The surface we are looking at belongs to the C-terminal domain of a bacterial transcriptional regulatory protein. It is built largely from helices and the loops between them, with exposed aromatic side chains, an arginine beside them and a cluster of glutamates to one side. The binder that covers it is a nanobody.

Here is the target: MNYSVDYQPEPEISINDLIICPCYRSVYLSDQHVSLTTKEFDLLYFLARHPGWALTKEQIYEAVWGEDSFGSCHTVENTIYRLRKKIEKNASSPEFIHTLIGYGYKFVAA

And here is the starting nanobody: QVQLVETGGGLVQPGGSLRLSCTASGFTGPLNVMTWYRQAPGKQRELVAVIFVALNYPNYTDSVRGRFTISRDNTKNMVYLQMNSLKPEDTAVYYCNVNIYTSWGQGTQVTVSS

This is the structural model for those sequences.
Amino acid sequence: MNYSVDYQPEPEISINDLIICPCYRSVYLSDQHVSLTTKEFDLLYFLARHPGWALTKEQIYEAVWGEDSFGSCHTVENTIYRLRKKIEKNASSPEFIHTLIGYGYKFVAA
Amino acid sequence: QVQLVETGGGLVQPGGSLRLSCTASGFTGPLNVMTWYRQAPGKQRELVAVIFVALNYPNYTDSVRGRFTISRDNTKNMVYLQMNSLKPEDTAVYYCNVNIYTSWGQGTQVTVSS
């Protein structure tokens, strides 16, 4: 029986109407389940754990796809595009995932 | 089974230094990114520092930049946080994490008080 400290899974990340449940690898937008591929979830969760941080496409690629899998910044761009279609109410004025032209992406600060 | 064990916390006076260590075991693949977070009582866990292994690029939250240094041991699955010029607002439980792993260790308590 533990009375002091336990291992604690990452709790839900909640930003406005977006809810990310890392324990179940599930995402909800306005209380409706959003179906993501494995890489879409990993990318979203990685960004959401770094709110407000400017991340280059290369940093995102390394975090989500790893150093052993050569890909391109196009892989990150394509995955962001598919994510925005699923979680942004207006993809041309994104609420959660912001583009930093010539650099990469940033998740909204809580 | 993955385990993250944080050590090196303690009680220090303002202006003091501590070095935190994190041992990551049970991973079956390469460690791509290593991160330190902290959580003060009643607050959400916040990002402190990150290092990208292949890019060999560290970065920090603004409040610790210039005072904290993240590093890793190239021969081990260990990450460190050297904390200098500590302030009372640095008081928190510090956690490490690797890659996008969804579980956490127990953390290590850092208390900075005059």
């Amino acid at each position: 029986m533990n009375y002091s400290v336990d291992y604690q899974p990452e709790p839900e990340i909640s930003i406005n109407d977006l809810i990310i449940c890392p324990c179940y690898r599930s995402v909800y937008l306005s209380d409706q389940h959003v179906s993501l591929t494995t890489k879409e979830f990993d990318l979203l969760y990685f960004l959401a754990r770094h709110p407000g941080w400017a991340l280059t496409k290369e940093q995102i690629y390394e975090a989500v796809w790893g150093e052993d899998s050569f890909g391109s910044c196009h892989t990150v761009e394509n995955t962001i595009y598919r994510l925005r279609k699923k979680i942004e109410k207006n993809a041309s004025s994104p609420e959660f995932i912001h583009t930093l032209i010539g650099y990469g992406y940033k998740f909204v600060a809580a | 089974q993955v385990q993250l064990v944080e050590t090196g916390g303690g009680l220090v006076q303002p202006g003091g230094s501590l070095r935190l260590s994190c041992t990551a075991s049970g991973f079956t693949g390469p460690l791509n990114v290593m991160t330190w977070y902290r959580q003060a009582p009643g607050k959400q866990r916040e990002l402190v520092a990150v290092i990208f292994v292949a890019l060999n690029y560290p970065n920090y939250t603004d409040s610790v930049r210039g005072r904290f240094t993240i590093s890793r041991d190239n021969t081990k699955n260990m990450v460190y946080l050297q904390m200098n010029s500590l302030k009372p607002e640095d008081t928190a439980v510090y956690y490490c994490n690797v890659n996008i792993y969804t579980s956490w260790g127990q953390g290590t308590q850092v208390t900075v008080s005059s």

Every structure and effect here is a computed prediction, with no experiment to confirm it. Residues are numbered consecutively along each chain, not by an antibody scheme.

At the outset, the nanobody's CDR3 loop rests on the target's Asp42, Tyr45 and Phe46 and hydrogen-bonds to its Arg49. CDR2 covers the target's Trp53 and Gln59 and makes backbone hydrogen bonds with its Glu62. Each step applies replacements, chosen by a script, to the best design so far, which we call the baseline.

We begin with Tyr101→Ala in CDR3, where the tyrosine has a backbone hydrogen bond with the target's Arg49. Computed binding is essentially unchanged, and the baseline keeps its tyrosine. Alanine makes the same bond, which suggests that the ring contributes little here.

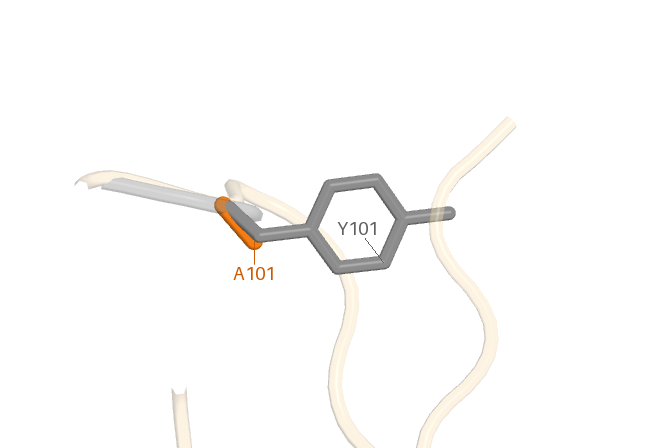
Tyr101→Ala, with the old side chain gray and the new one orange; target residues, blue in other close-ups, are too distant to appear. In every panel, a dashed line is a polar contact in that particular model; the description keeps to bonds found in a majority of the models.

Step two combines Phe52→Met and Tyr57→Pro in CDR2 with Asn97→Tyr and Ile100→Leu in CDR3. Phe52 lies against the target's Phe46, Leu55 and Gln59, and Tyr57 against that same glutamine. Asn97 hydrogen-bonds to target Arg49, while Ile100 sits among target Asp42, Tyr45, Phe46 and Val64. The set is predicted to destabilize the complex and is dropped. The nanobody shifts: Met52 meets target Gln59 and Glu62, Tyr97 leans on target Arg49, Pro57 has no lasting partner, and Leu100 only grazes target Ala63 and Val64. Lost packing around the target's Phe46 may be the cost, though no single replacement can be blamed.

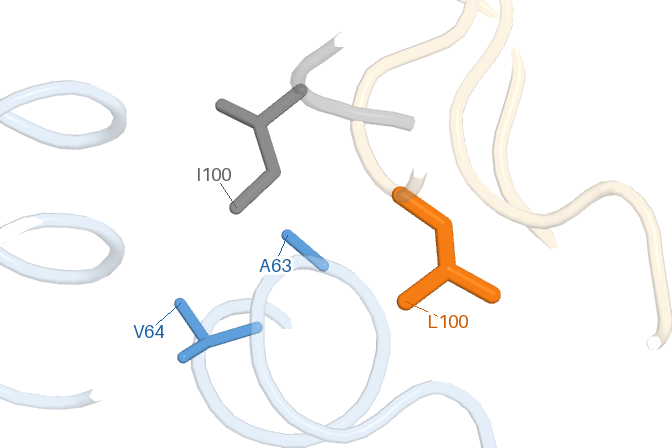
Ile100→Leu near target Ala63 and Val64, with the old binder overlaid on the new pose.

Next come Pro30→Ile and Asn32→Ile in CDR1, along with Phe52→Tyr and Asn99→Phe. Pro30 has no consistent contact, Asn32 touches target Glu62, Phe52 sits against target Phe46 and its neighbours, and Asn99 in CDR3 just brushes target Arg49. Computed binding goes down sharply, so the baseline stands. The variant cannot be placed reliably on the target, leaving no contacts to explain the loss.

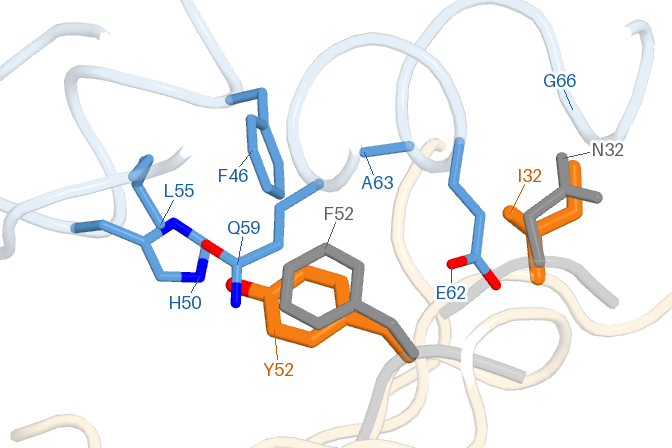
Phe52→Tyr and Asn32→Ile, with target residues including Phe46, Gln59 and Glu62.

Step four is Leu55→Tyr in the nanobody's CDR2. This leucine rests on the target's Glu58 and Gln59 and shares a backbone hydrogen bond with its Glu62. The replacement is computed to be strongly unfavorable, and leucine stays. No trustworthy arrangement emerges, but a plausible reading is that the long, rigid ring cannot fit while the loop keeps its backbone near the glutamate.

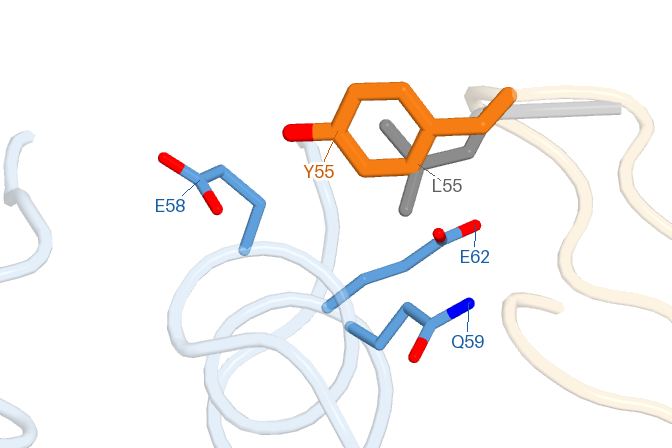
The binder's Leu55→Tyr beside target Glu58, Gln59 and Glu62.

Now take Asn99→Asp, at the CDR3 position that only skims the target's Arg49. Computed binding goes down, and we keep asparagine. A negative charge near an arginine sounds attractive, yet the model settles on no dependable complex, so there is no salt bridge to point to and the cause remains open.

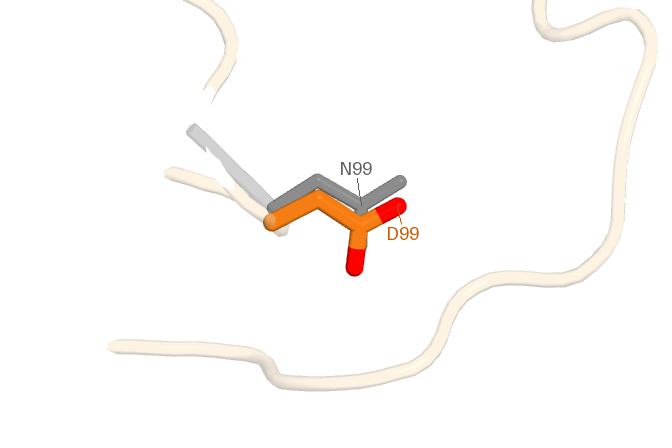
Asn99→Asp, with no target residue near enough to be drawn.

Step six brings Phe52→Pro, Asn97→Asp, Tyr101→Arg and Thr102→Ile. Phe52 is CDR2's contact with target Phe46; Asn97 and Tyr101 both hydrogen-bond with target Arg49; and Thr102 in CDR3 lies on target Pro22 and Tyr45. Together they are predicted to destabilize the complex severely, and none is retained. The binding geometry becomes uncertain. Proline could distort CDR2, and the new arginine could repel the target's, but we cannot separate these possibilities.

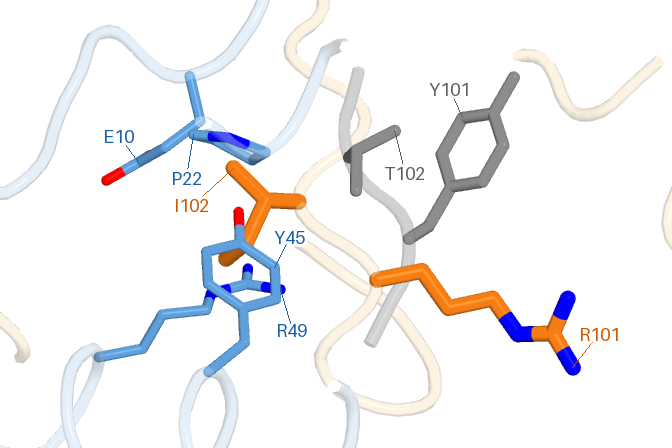
Thr102→Ile and Tyr101→Arg overlaid on the earlier pose, with target Glu10, Pro22, Tyr45 and Arg49.

In step seven we have Phe52→Glu, Leu55→His, Ile100→Pro and Thr102→Arg. The two original CDR2 residues share the target's Gln59, and the two in CDR3 share its Tyr45. Computed binding goes far down, and the baseline is unchanged. There is no credible placement to inspect, although giving up so much nonpolar packing in both loops is a likely problem.

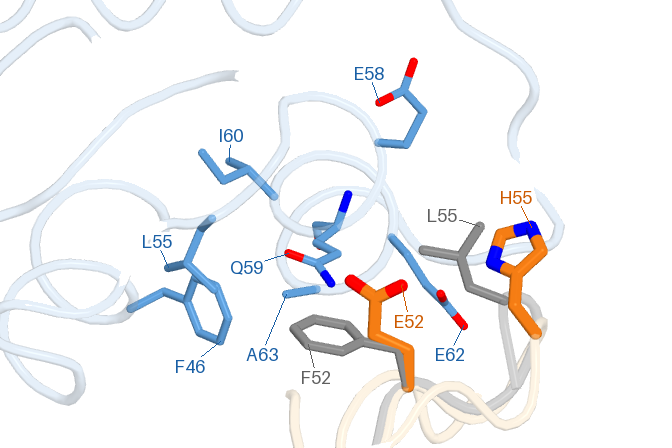
The binder's Phe52→Glu and Leu55→His overlaid on the earlier pose, near target Phe46, Glu58, Gln59 and Glu62.

Step eight makes one replacement, Ile100→Phe, in the niche formed by the target's Asp42, Tyr45, Phe46 and Val64. It is computed to be unfavorable and is set aside. The ring keeps target Phe46 but otherwise meets target His50 and Ala63. Meanwhile the binder's Phe52 loses its own contact with Phe46, and the framework's Tyr37 switches its hydrogen bond from target Arg49 to His50. The ring seems too bulky for the original niche and disturbs its neighbours.

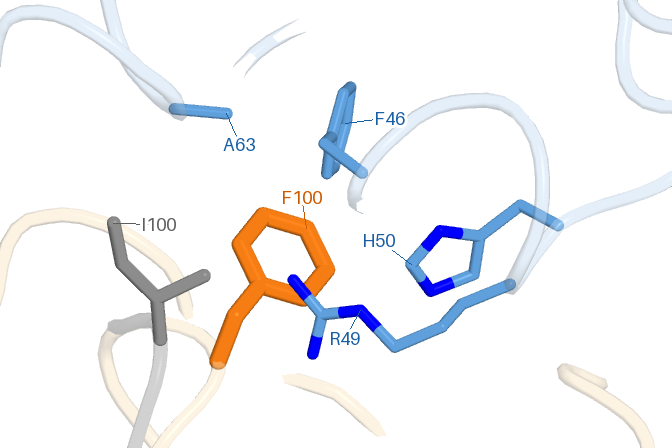
Ile100→Phe with target Phe46, Arg49, His50 and Ala63, the old binder overlaid on the new pose.

Over in CDR1, Asn32→Lys changes a residue that leans on the target's Glu62. The prediction is a destabilized complex, so asparagine remains. Lysine touches target Gly66 instead, while the binder's Phe52 and Ala54 pick up packing against the glutamate. With no salt bridge formed, the new charge may earn nothing from its acidic surroundings.

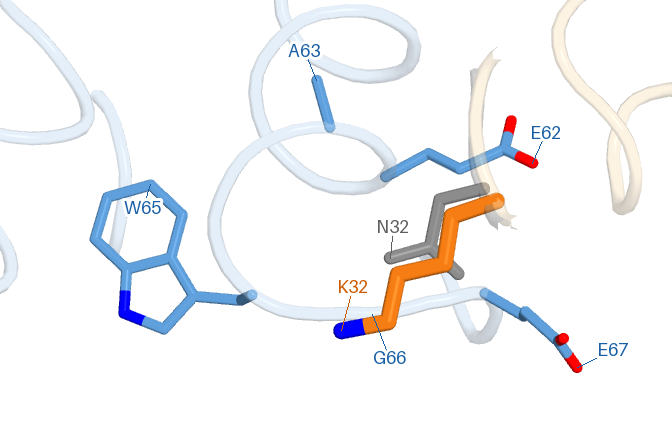
Asn32→Lys among target Glu62, Ala63, Trp65, Gly66 and Glu67.

Step ten groups Phe52→Leu, Leu55→Ile, Asn59→Pro and Asn97→Leu. In the baseline, the first two flank target Gln59, the binder's Asn59 rests on target Trp53, and Asn97 bonds to target Arg49. This group is computed to be highly unfavorable and goes no further. The model cannot say where the nanobody sits. Keeping side chains hydrophobic may not be enough if their shapes change, but the proline or the lost polar group could equally be responsible.

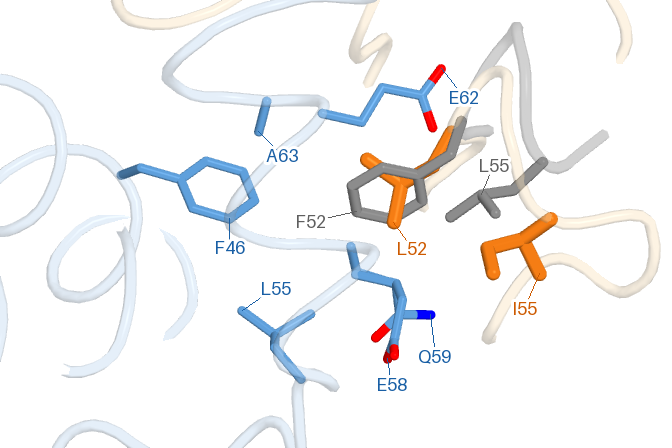
The binder's Phe52→Leu and Leu55→Ile, with target residues including Phe46, Glu58, Gln59 and Glu62.

Then we try Asn32→Arg, Phe52→Leu, Asn59→Thr and Ile100→Gly. The two asparagines touch the target's Glu62 and Trp53 respectively, and Phe52 and Ile100 converge on its Phe46. Computed binding drops steeply, and all four are discarded. Without a reliable structure, we can only suspect that shrinking both partners of that target ring leaves it poorly covered.

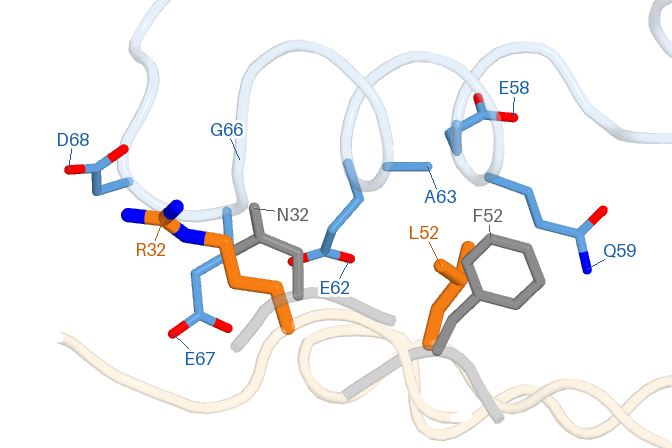
Phe52→Leu and Asn32→Arg near target Gln59, Glu62, Ala63 and Glu67.

Step twelve is Asn32→Glu, again at the CDR1 contact with target Glu62. It is predicted to destabilize the complex greatly and is not kept. No well-defined binding mode remains. Repulsion from the target's glutamates could contribute, but lysine also lost ground here, so side-chain length may matter as well as charge.

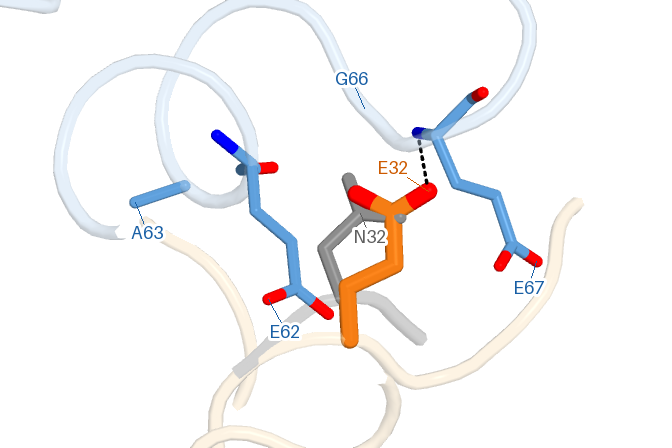
Asn32→Glu beside target Glu62, Ala63, Gly66 and Glu67.

With Val50→Tyr we move to a small CDR2 side chain lying against the target's Trp53. Computed binding goes down a long way, and valine stays. The resulting placement is too doubtful to read, though a tyrosine probably lacks room between the nanobody and that tryptophan.

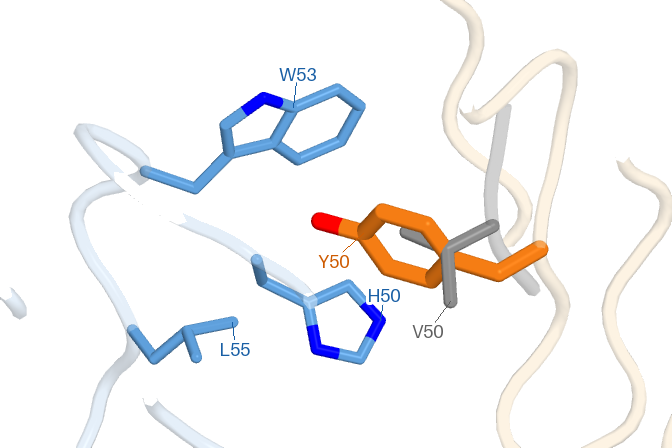
The binder's Val50→Tyr with target His50, Trp53 and Leu55.

Step fourteen is Ile100→Leu by itself, where isoleucine touches the target's Asp42, Tyr45, Phe46 and Val64. Computed binding goes up, and this becomes the baseline. Leucine keeps the first three contacts and lets go of the valine. In the framework, Trp104 gains a backbone-to-backbone hydrogen bond with target Gln8, and Gln106 reaches target Asp6. The same volume, branched differently, may let the strand after CDR3 settle against the target's N-terminal stretch. Notice that step two contained this replacement too, and its company hid the benefit.

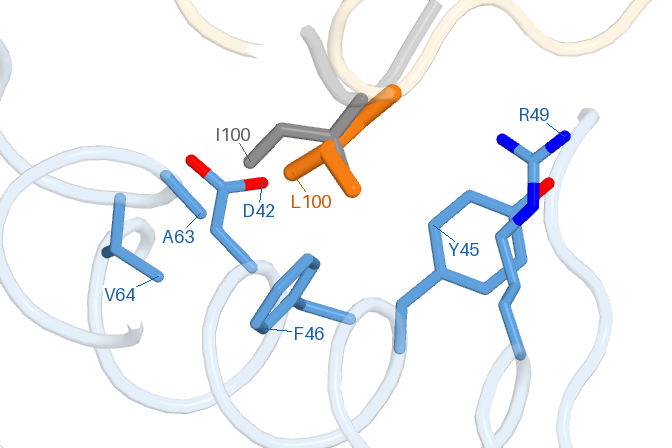
Ile100→Leu among target Asp42, Tyr45, Phe46 and Val64.

On this baseline we make Asn32→Arg, where the asparagine now only lightly touches the target's Glu62, Gly66 and Glu67. The replacement is computed to be very unfavorable and is not adopted. Yet arginine hydrogen-bonds to the backbone of target Glu62 and Ala63 and lies against Gly66. These contacts do not account for the loss.

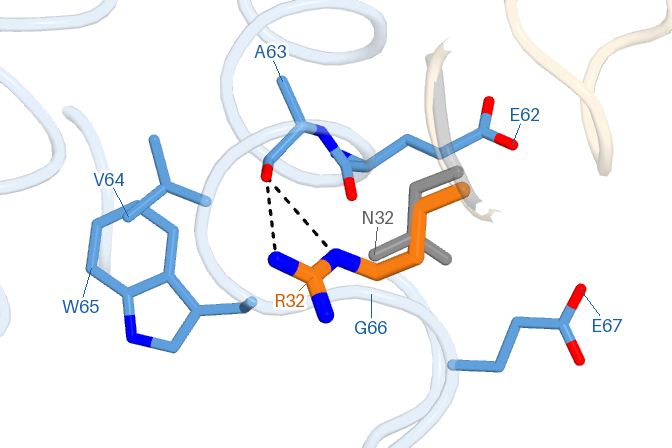
Asn32→Arg along the target stretch from Glu62 to Glu67.

Step sixteen joins Asn32→Arg with Ala54→Arg, Asn97→Trp and Tyr101→Asn. Asn32 is at the fringe of target Glu62, while Ala54 in CDR2 has a backbone bond to that glutamate and touches target Glu67. Asn97 now scarcely reaches target Arg49, with which Tyr101 keeps its backbone bond. The combination is predicted to stabilize the complex, and all four enter the baseline.

Trp97 spreads across the target's Tyr45, Phe46, Arg49 and His50. Arg32 again bonds to the target backbone, Arg54 keeps alanine's contacts and adds packing on target Glu62, and Asn101 makes a backbone bond with target Tyr45. The binder's Val33 and Tyr37 also gain contacts, with target Phe46 and Arg49 respectively. A broad indole suits such an aromatic patch, but no variant isolates it. Since Arg32 alone was strongly unfavorable, its companions apparently offset or alter its effect.

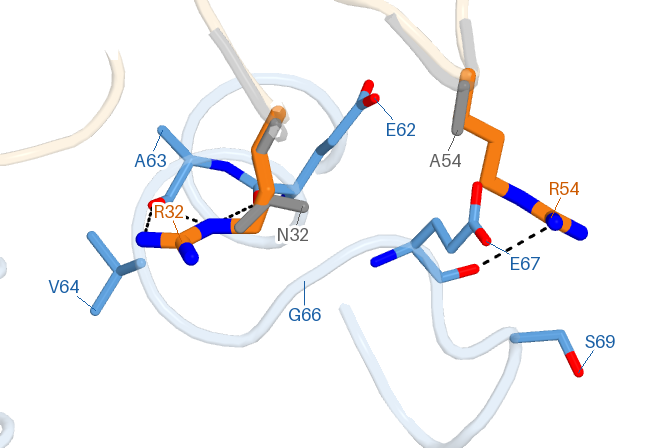
Asn32→Arg and Ala54→Arg, with target residues including Glu62, Ala63, Gly66 and Glu67.

Step seventeen makes Arg32→Glu, Phe52→Lys, Arg54→Lys and Asn59→Asp. Both arginines engage target Glu62, Phe52 lies on target Phe46 and Gln59, and the binder's Asn59 touches target Trp53. Computed binding falls heavily, and the baseline holds. No convincing complex is found. Placing an acid near glutamates and a charge against an aromatic ring are both plausible causes.

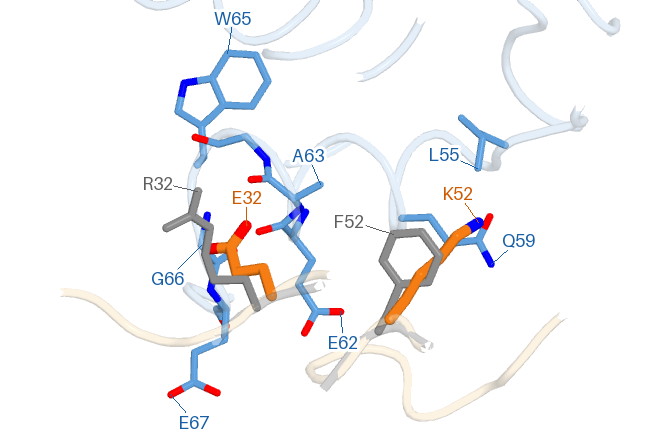
Phe52→Lys and Arg32→Glu overlaid on the earlier pose, near target Leu55, Gln59, Glu62 and Glu67.

Step eighteen is Thr102→Pro in CDR3. The threonine pairs its backbone with that of target Glu10 and touches target Pro22, Cys23 and Tyr45. The replacement is computed to be favorable, and we carry it forward. Proline keeps the backbone bond and the contacts with Pro22 and Cys23, although the Tyr45 contact goes, as does a hydrogen bond from the binder's Trp104 to target Glu10. The contacts alone do not explain the gain; perhaps the ring holds the loop in a shape that already fits.

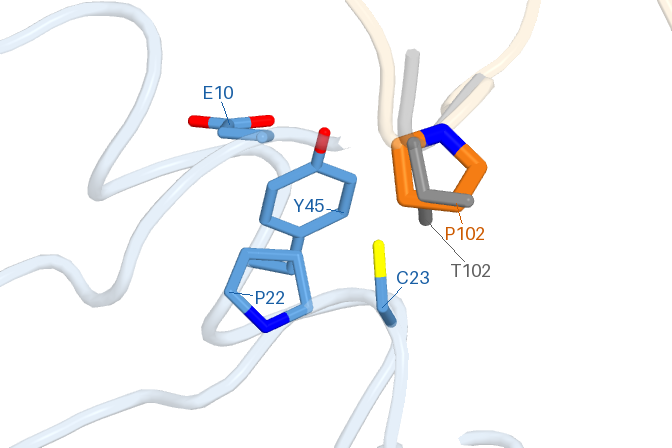
Thr102→Pro with target Glu10, Pro22, Cys23 and Tyr45.

That gives us the best design of the run, carrying Asn32→Arg, Ala54→Arg, Asn97→Trp, Ile100→Leu, Tyr101→Asn and Thr102→Pro. Its computed binding is far above that of the start, and its interface is predicted with confidence.

Here is its sequence: QVQLVETGGGLVQPGGSLRLSCTASGFTGPLRVMTWYRQAPGKQRELVAVIFVRLNYPNYTDSVRGRFTISRDNTKNMVYLQMNSLKPEDTAVYYCWVNLNPSWGQGTQVTVSS

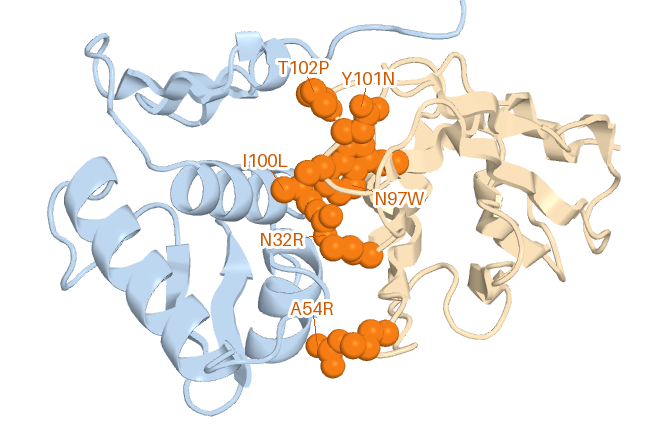
The whole final complex, with the target pale blue, the binder pale orange and the side chains that differ from the start as orange spheres.

So what does this target want from a binder? In CDR3, the predictions favor a medium-sized aliphatic side chain at position 100, leucine over isoleucine and both over phenylalanine, against the target's Asp42 and Tyr45. They favor proline at 102, with the nearby binder backbone bonded to target Gln8 and Glu10. Tryptophan at 97, over the target's aromatic patch and Arg49, is supported only as part of a group with arginines at 32 and 54 and asparagine at 101, a position that appears to work mainly through its backbone.

In CDR2, they favor keeping a compact valine at 50 against target Trp53, leucine at 55 against target Glu58 and Gln59, and the backbone bonds to target Glu62. Phenylalanine at 52 also looks worth keeping against target Phe46, although it was only ever replaced alongside other residues.

They argue against tyrosine at binder positions 50 and 55, aspartate at 99, and a lone charged replacement of either sign at 32. For all the charge on this surface, the predictions favor close fit and backbone hydrogen bonds over simply placing an opposite charge nearby.